Mutating a helical minibinder against a Hyphomicrobiales Transfer Agent protein

The starting design was a minibinder of 70 residues, with this sequence: DEREERERRREELMELIRRAEEIVEELQERKEAAENKADDDDGREALMLQIQLQFAQAALKYFRALFDSA

Its target was a Transfer Agent protein from Hyphomicrobiales, or possibly one domain of it: MANKYRGEIDAKFDGRTYTLCLTLGALAELESAFEVDNLLDLTERFRQGSFRADDMIRILGAGLRGGGHCLSNDDVAEIRADGGITGIATCVSELLNATFASDEVIIPPQNAPESAPINQ

Predicted complex (target, then binder):
């Protein structure tokens, strides 16, 4: 069952209900997949002119895996959502809203070897 | 030295914040323009821009939180 305090949402695909969550691991997966170091660089990559269906599949897949489901991006590409591509985009937007709308920030892994201490 | 490293980190965070603010502003303008189109995609372009905007806003919040704790 989805816990919105933890950034989870429920979505229904192919008649089944899935829990999605952009965990820290899911966010790290996205940064690795898009070969960027942080969310800003990811955003700049999308801004450059094309945010495509494949990009949404990667985000949706990361969220499904973060929610505990063992689905590959090839499996995710075969998902049929009510409303087609718009339905998938709405789901992604809701996932991001649940992940980032609170004052609490989910911190993805940094490129540094460990957390940056204030004095070190 | 530690002092110089801290100052570089703070300057890097300030630059990241500036870039994120610029991207947020640009995406907000593009989303608004897409919402005003009499286009046949029923707001699909605006929805895609909203997703991009959400990432930029998240990055901005993250960098501001790091800067405030630095």
């Amino acid at each position: 069952m989805a816990n919105k305090y933890r950034g989870e949402i429920d979505a229904k695909f192919d008649g089944r209900t899935y829990t999605l969550c952009l965990t820290l691991g899911a966010l790290a997966e996205l940064e690795s997949a898009f070969e960027v170091d942080n969310l800003l660089d990811l955003t700049e990559r999308f801004r450059q002119g094309s945010f495509r269906a494949d990009d949404m599949i990667r985000i949706l897949g990361a969220g499904l895996r973060g929610g505990g489901h063992c689905l590959s991006n090839d499996d995710v590409a075969e998902i049929r959502a009510d409303g087609g591509i718009t339905g998938i985009a709405t789901c992604v937007s809701e996932l991001l809203n649940a992940t980032f709308a609170s004052d609490e920030v989910i911190i993805p892994p940094q490129n540094a070897p460990e957390s940056a201490p204030i004095n070190q | 030295d530690e002092r110089e490293e801290r100052e570089r980190r703070r300057e890097e965070l300030m630059e990241l914040i500036r870039r994120a603010e610029e991207i947020v502003e640009e995406l907000q303008e593009r989303k608004e323009a897409a919402e005003n189109k009499a286009d046949d995609d029923d707001g699909r372009e605006a929805l895609m821009l909203q997703i991009q905007l959400q990432f930029a806003q998240a990055a901005l919040k993250y960098f501001r939180a790091l800067f405030d704790s630095a």

All structures and changes in binding described here were computed, and none was measured.

The binder met the target with two helices. On helix 2, Leu47, Met48, Ile51, Phe55, Ala58 and Ala59 lay along a hydrophobic target surface that included Leu39, Phe46, Phe51, Ala89, Leu96 and Phe100. Binder Gln54 hydrogen-bonded to target Ser93, and binder Lys61 to the target backbone at Phe100 and Ser102. From helix 1, Arg19 and Glu26 formed salt bridges with target Asp41 and Arg47, respectively. Each variant was built on the current lead, the best design up to that point, and compared with it.

1. I23V/R30E/Q52F changed both helices. In the starting design, binder Ile23 rested against target Leu40, Glu44 and Arg47, binder Arg30 grazed that same arginine, and binder Gln52 lay against target Phe46 and Phe51. Predicted binding was higher, and the variant became the current lead. Val23 kept only the contacts with target Leu40 and Glu44, Glu30 formed a salt bridge with target Arg47, and Phe52 added Arg47 to its two aromatic neighbours. Binder Tyr62 lost touch with target Gln110. Replacing a like charge with an opposite one beside Arg47 plausibly helped, although this variant could not separate the three mutations.

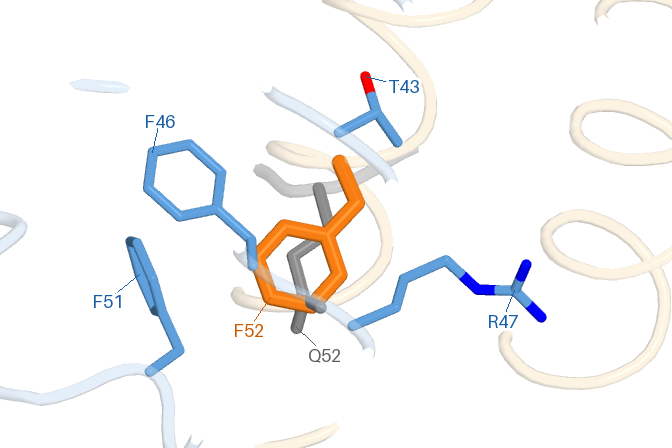
Q52F beside target Thr43, Phe46, Arg47 and Phe51, with the old side chain in gray, the new one in orange and target residues in blue. Dashes in these pictures mark polar contacts in a single prediction; only those that persist from model to model count as bonds in the text.

2. A58I enlarged a helix 2 residue whose methyl group touched only target Phe100. Modelled affinity rose, and the mutation was carried forward. Ile58 reached target Leu39, Leu96 and Thr99 as well as Phe100. Nearby, binder Gln57 and Lys61 settled against Phe100, and Lys61 also against target Ile106, while a few contacts elsewhere lapsed. The alanine had probably left a hydrophobic hollow underfilled, and the branched side chain buried more of it.

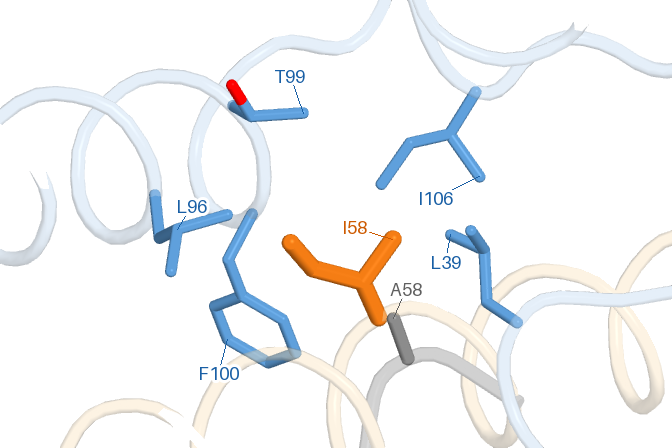
A58I among target Leu39, Leu96, Thr99, Phe100 and Ile106.

3. S69A removed a hydroxyl near the end of helix 2, where the serine had no lasting contact with the target. The predicted interaction was about equal to that of the current lead, which kept Ser69. The alanine only brushed target Gln110, so there was probably little to gain or lose at this edge.

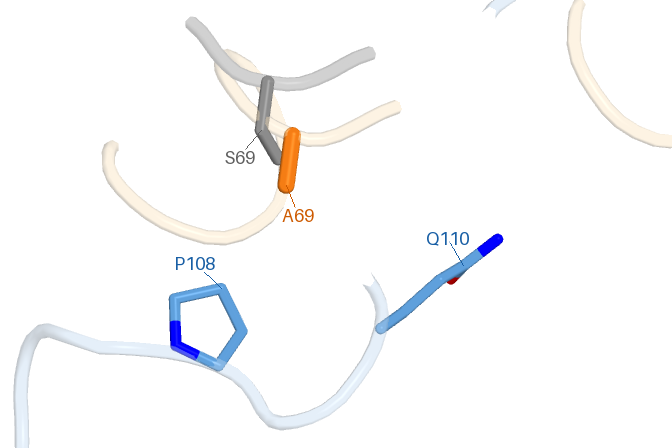
S69A with target Pro108 and Gln110.

4. I58W put the largest aromatic side chain where binder Ile58 sat among target Leu39, Leu96, Thr99 and Phe100. The mutation was predicted to make the design bind far worse, and it was dropped. Trp58 reached target Leu22, Leu27 and Ile106 but lost Phe100. Touching more residues did not mean fitting better: the site seemed to suit something larger than alanine, yet not a broad, rigid indole.

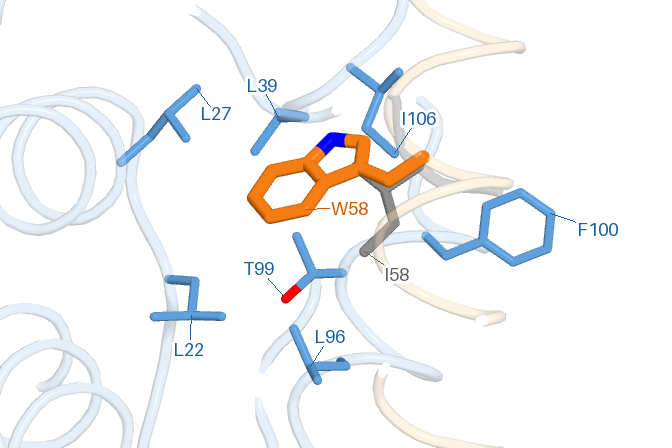
I58W with target Leu22, Leu27, Leu39, Leu96, Thr99, Phe100 and Ile106.

5. Q57M replaced a helix 2 glutamine that leaned on target Phe100. In the predictions, this binder performed like the current lead, and Gln57 stayed. Methionine touched the same ring and nothing new, which suggested that a more hydrophobic side chain had little extra surface to bury here.

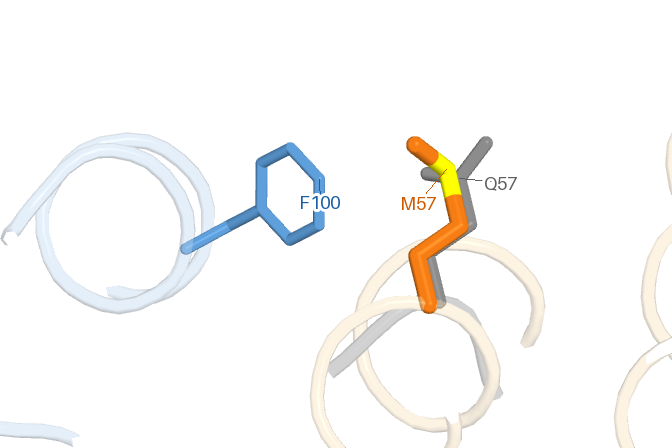
Q57M next to target Phe100.

6. L66K introduced a charge late in helix 2, where the leucine lay against target Pro108. With lysine in place, the binder was expected to bind about the same, and the lead was unchanged. Lys66 found no stable partner. The proline contact therefore appeared to contribute little.

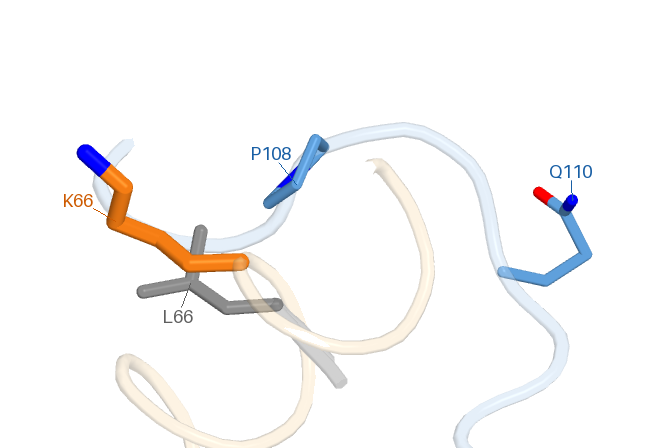
L66K with target Pro108 and Gln110.

7. F52K exchanged the helix 2 ring that contacted target Phe46, Arg47 and Phe51 for a long, charged side chain. Computed binding held steady, and Phe52 was retained. Lys52 lay along the same three residues and hydrogen-bonded to the target backbone at Phe46 and Gly49, with some packing gained and some lost elsewhere. Its methylene chain probably stood in for the ring, while the hydrogen bonds may have offset the cost of placing a positive charge near Arg47.

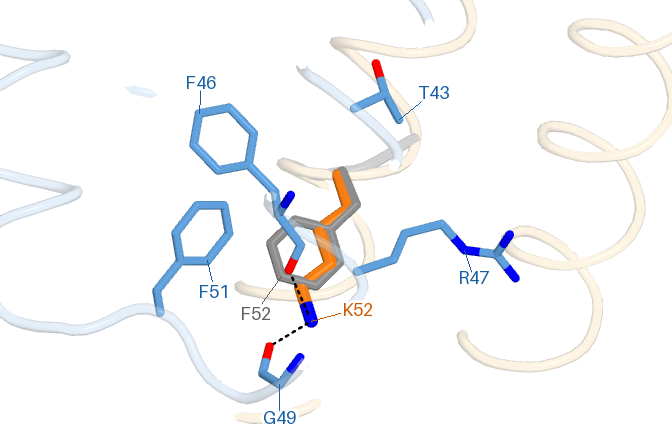
F52K with target Thr43, Phe46, Arg47, Gly49 and Phe51.

8. L27F enlarged a binder leucine on helix 1 that rested on target Arg47. Predicted affinity fell sharply, and the leucine was kept. Phe27 touched target Thr43 as well as Arg47, but binder Arg19 lost its salt bridge to target Glu44, binder Val23 also left Glu44, and binder Ile51 parted from target Phe51. Losses on both helices suggested that the ring had wedged the binder out of its preferred seat.

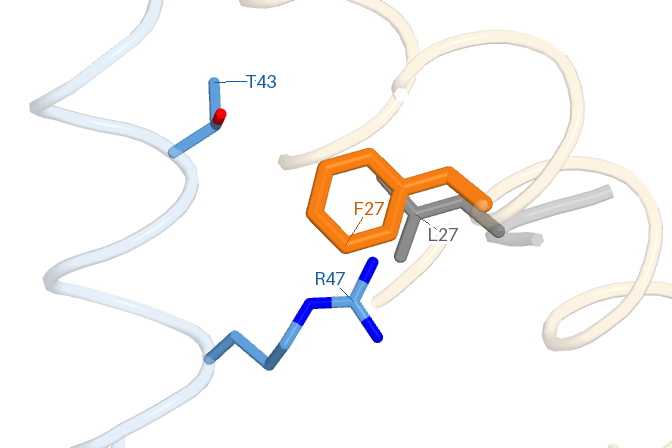
L27F beside target Thr43 and Arg47.

9. A65Q lengthened a helix 2 residue that had no persistent contact with the target. The modelled interaction was roughly as favorable as that of the current lead, so the mutation was not adopted. Gln65 made only glancing contact with target Ile106, apparently too little to matter.

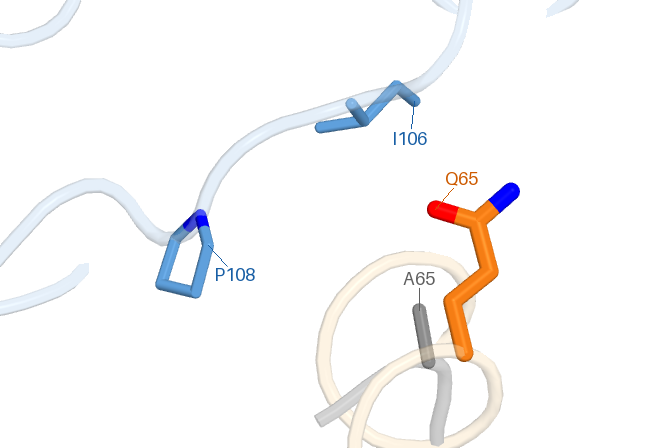
A65Q with target Ile106 and Pro108.

10. E30D shortened the helix 1 acid that formed a salt bridge with target Arg47. The design was predicted to bind no differently, and Glu30 remained. Asp30 preserved the salt bridge, although binder Lys61 lost contact with target Ile106. The flexible arginine could presumably meet a carboxylate at either length.

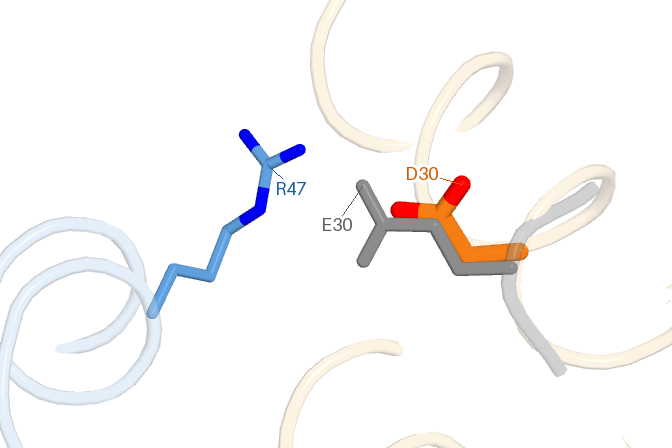
E30D next to target Arg47.

11. I51L swapped isomers at a helix 2 position surrounded by target Phe51, Ala89, Val92, Ser93 and Leu96. This binder underperformed the current lead in the predictions and was set aside. Leu51 retained only Val92 and Ser93 as partners. Because the two side chains are alike in size and hydrophobicity, shape was the likely cause: moving the branch from the beta to the gamma carbon seemed to spoil the fit.

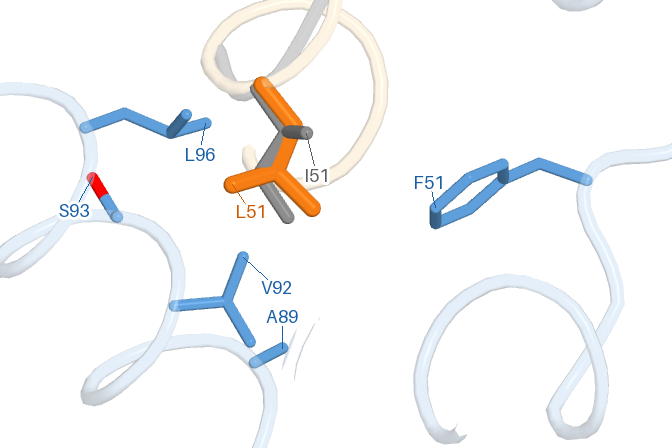
I51L among target Phe51, Ala89, Val92, Ser93 and Leu96.

12. E30K reversed the charge of the binder glutamate paired with target Arg47. With this mutation, the design was expected to bind far worse, and the lead kept Glu30. Lys30 placed a positive charge close to the arginine, and binder Val23 lost contact with target Glu44. Read alongside E30D, the result suggested that charge mattered more than length here. It also fitted a role for R30E in the first variant, without proving one.

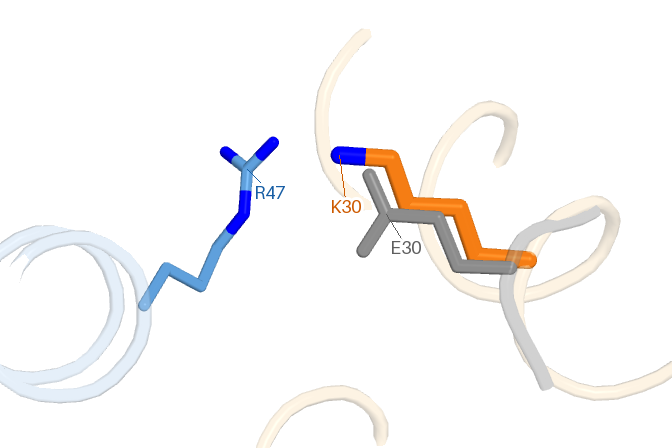
E30K next to target Arg47.

13. E26Q/I58F/A59E altered three binder contacts together. Glu26 had formed a salt bridge with target Arg47, Ile58 had sat among target Leu39, Leu96, Thr99 and Phe100, and Ala59 had lain against target Leu39 and Leu40. Predicted binding was much lower, and the variant was discarded. The binder could not be placed reliably on the target, so no new contacts could be read. A lost salt bridge, an oversized ring at position 58 (as suspected for tryptophan) and a carboxylate against two leucines were all possible causes, and none was isolated.

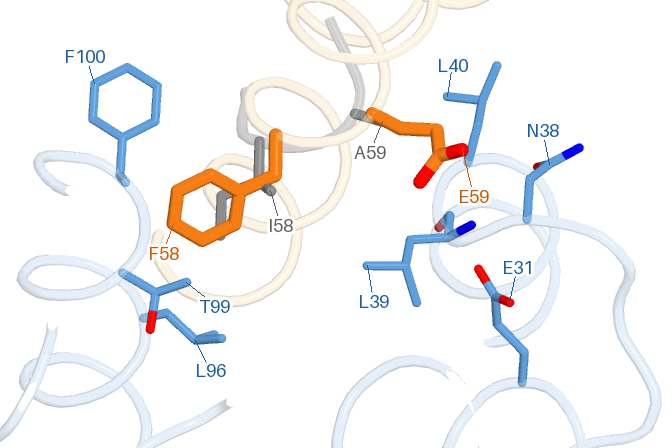
I58F and A59E with target Glu31, Asn38, Leu39, Leu40, Leu96, Thr99 and Phe100.

14. L27R/Q54S/K61M also spanned both helices. Binder Leu27 had rested on target Arg47, binder Gln54 had hydrogen-bonded to target Ser93 and touched Leu96, and binder Lys61 had bonded to the backbone of target Phe100 while contacting Ile106. Computed affinity dropped steeply, and none of the mutations was kept. Again the modelled placement was too uncertain to interpret. Arg27 might have repelled the target arginine, serine might have been too short to reach its partner, and the methionine side chain could not donate a hydrogen bond, but the share of each remained unknown.

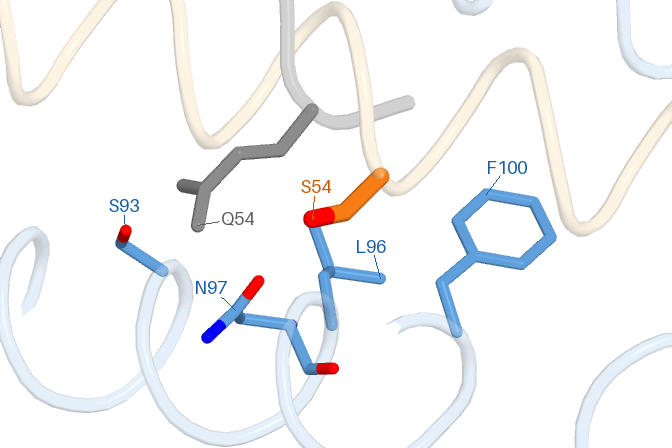
Q54S with target Ser93, Leu96, Asn97 and Phe100.

15. Y62R replaced a helix 2 tyrosine that lay against target Pro108. The predicted interaction was better than that of the current lead, and this variant took its place. Arg62 formed a salt bridge with target Glu31 and leaned on target Ile106, while binder Lys61 gained a salt bridge with target Asp103. Arginine probably suited this border of the hydrophobic surface because its stem could cover nonpolar atoms while its tip reached an acid.

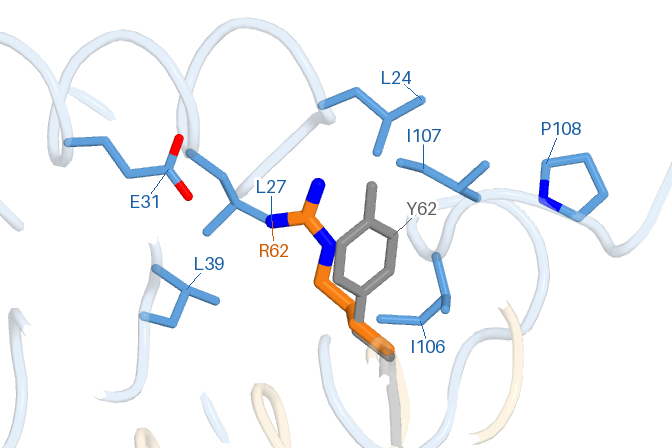
Y62R with target Leu24, Leu27, Glu31, Leu39, Ile106, Ile107 and Pro108.

16. E35Y put an aromatic ring on helix 1 in place of a glutamate that made no regular contact with the target. The mutation left predicted binding about the same and was not carried forward. Tyr35 found no partner either, presumably because the position lay too far from the target.

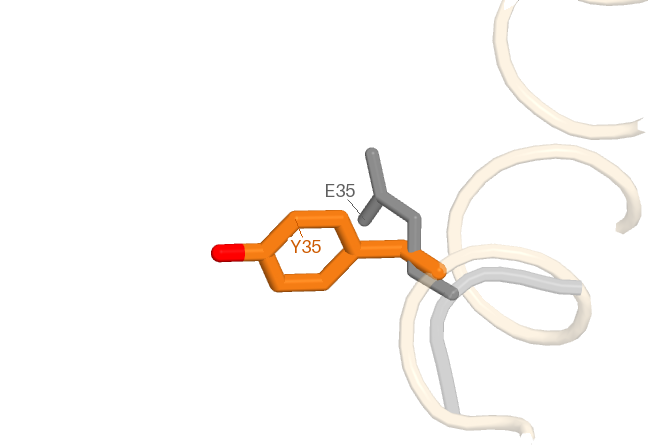
E35Y, with no target residue close enough to be drawn.

The best design overall was variant 15, which carried I23V/R30E/Q52F/A58I/Y62R. It was predicted to bind far better than the starting design, and its interface was modelled with confidence.

Its sequence was: DEREERERRREELMELIRRAEEVVEELQEEKEAAENKADDDDGREALMLQIFLQFAQIALKRFRALFDSA

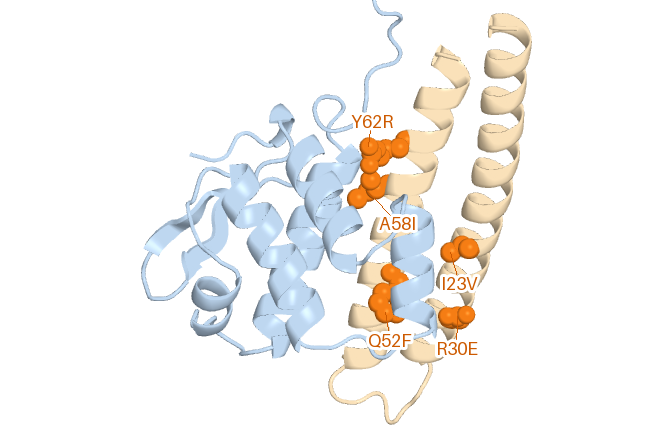
The whole final complex, with the target in pale blue, the binder in pale orange and the side chains that differ from the start as orange spheres.

Taken together, the predictions favored a closely fitted hydrophobic face on binder helix 2, with Ile51, Phe55, Ile58 and Ala59 covering the target surface around Leu39, Phe46, Phe51, Leu96 and Phe100. Isoleucine was preferred to leucine at binder position 51, and to both alanine and tryptophan at 58. Position 52 accepted either phenylalanine or lysine. Phe55 was never varied, and the hydrogen-bonding Gln54 and Lys61 were changed only in combination, as were Glu26 and Ala59, so the case for keeping these rested mainly on their contacts.

Around that face, the predictions favored complementary charges: an acid of either length at binder position 30, joining Glu26 opposite target Arg47, and arginine at binder position 62 opposite target Glu31. Binder Arg19 paired with target Asp41 and Glu44, and binder Lys61 with target Asp103. The mutations tried at binder positions 35, 57, 65, 66 and 69 made little difference. The changes to avoid, as judged by the largest predicted losses from single mutations, were a positive charge at 30 and bulky aromatic side chains at 27 or 58.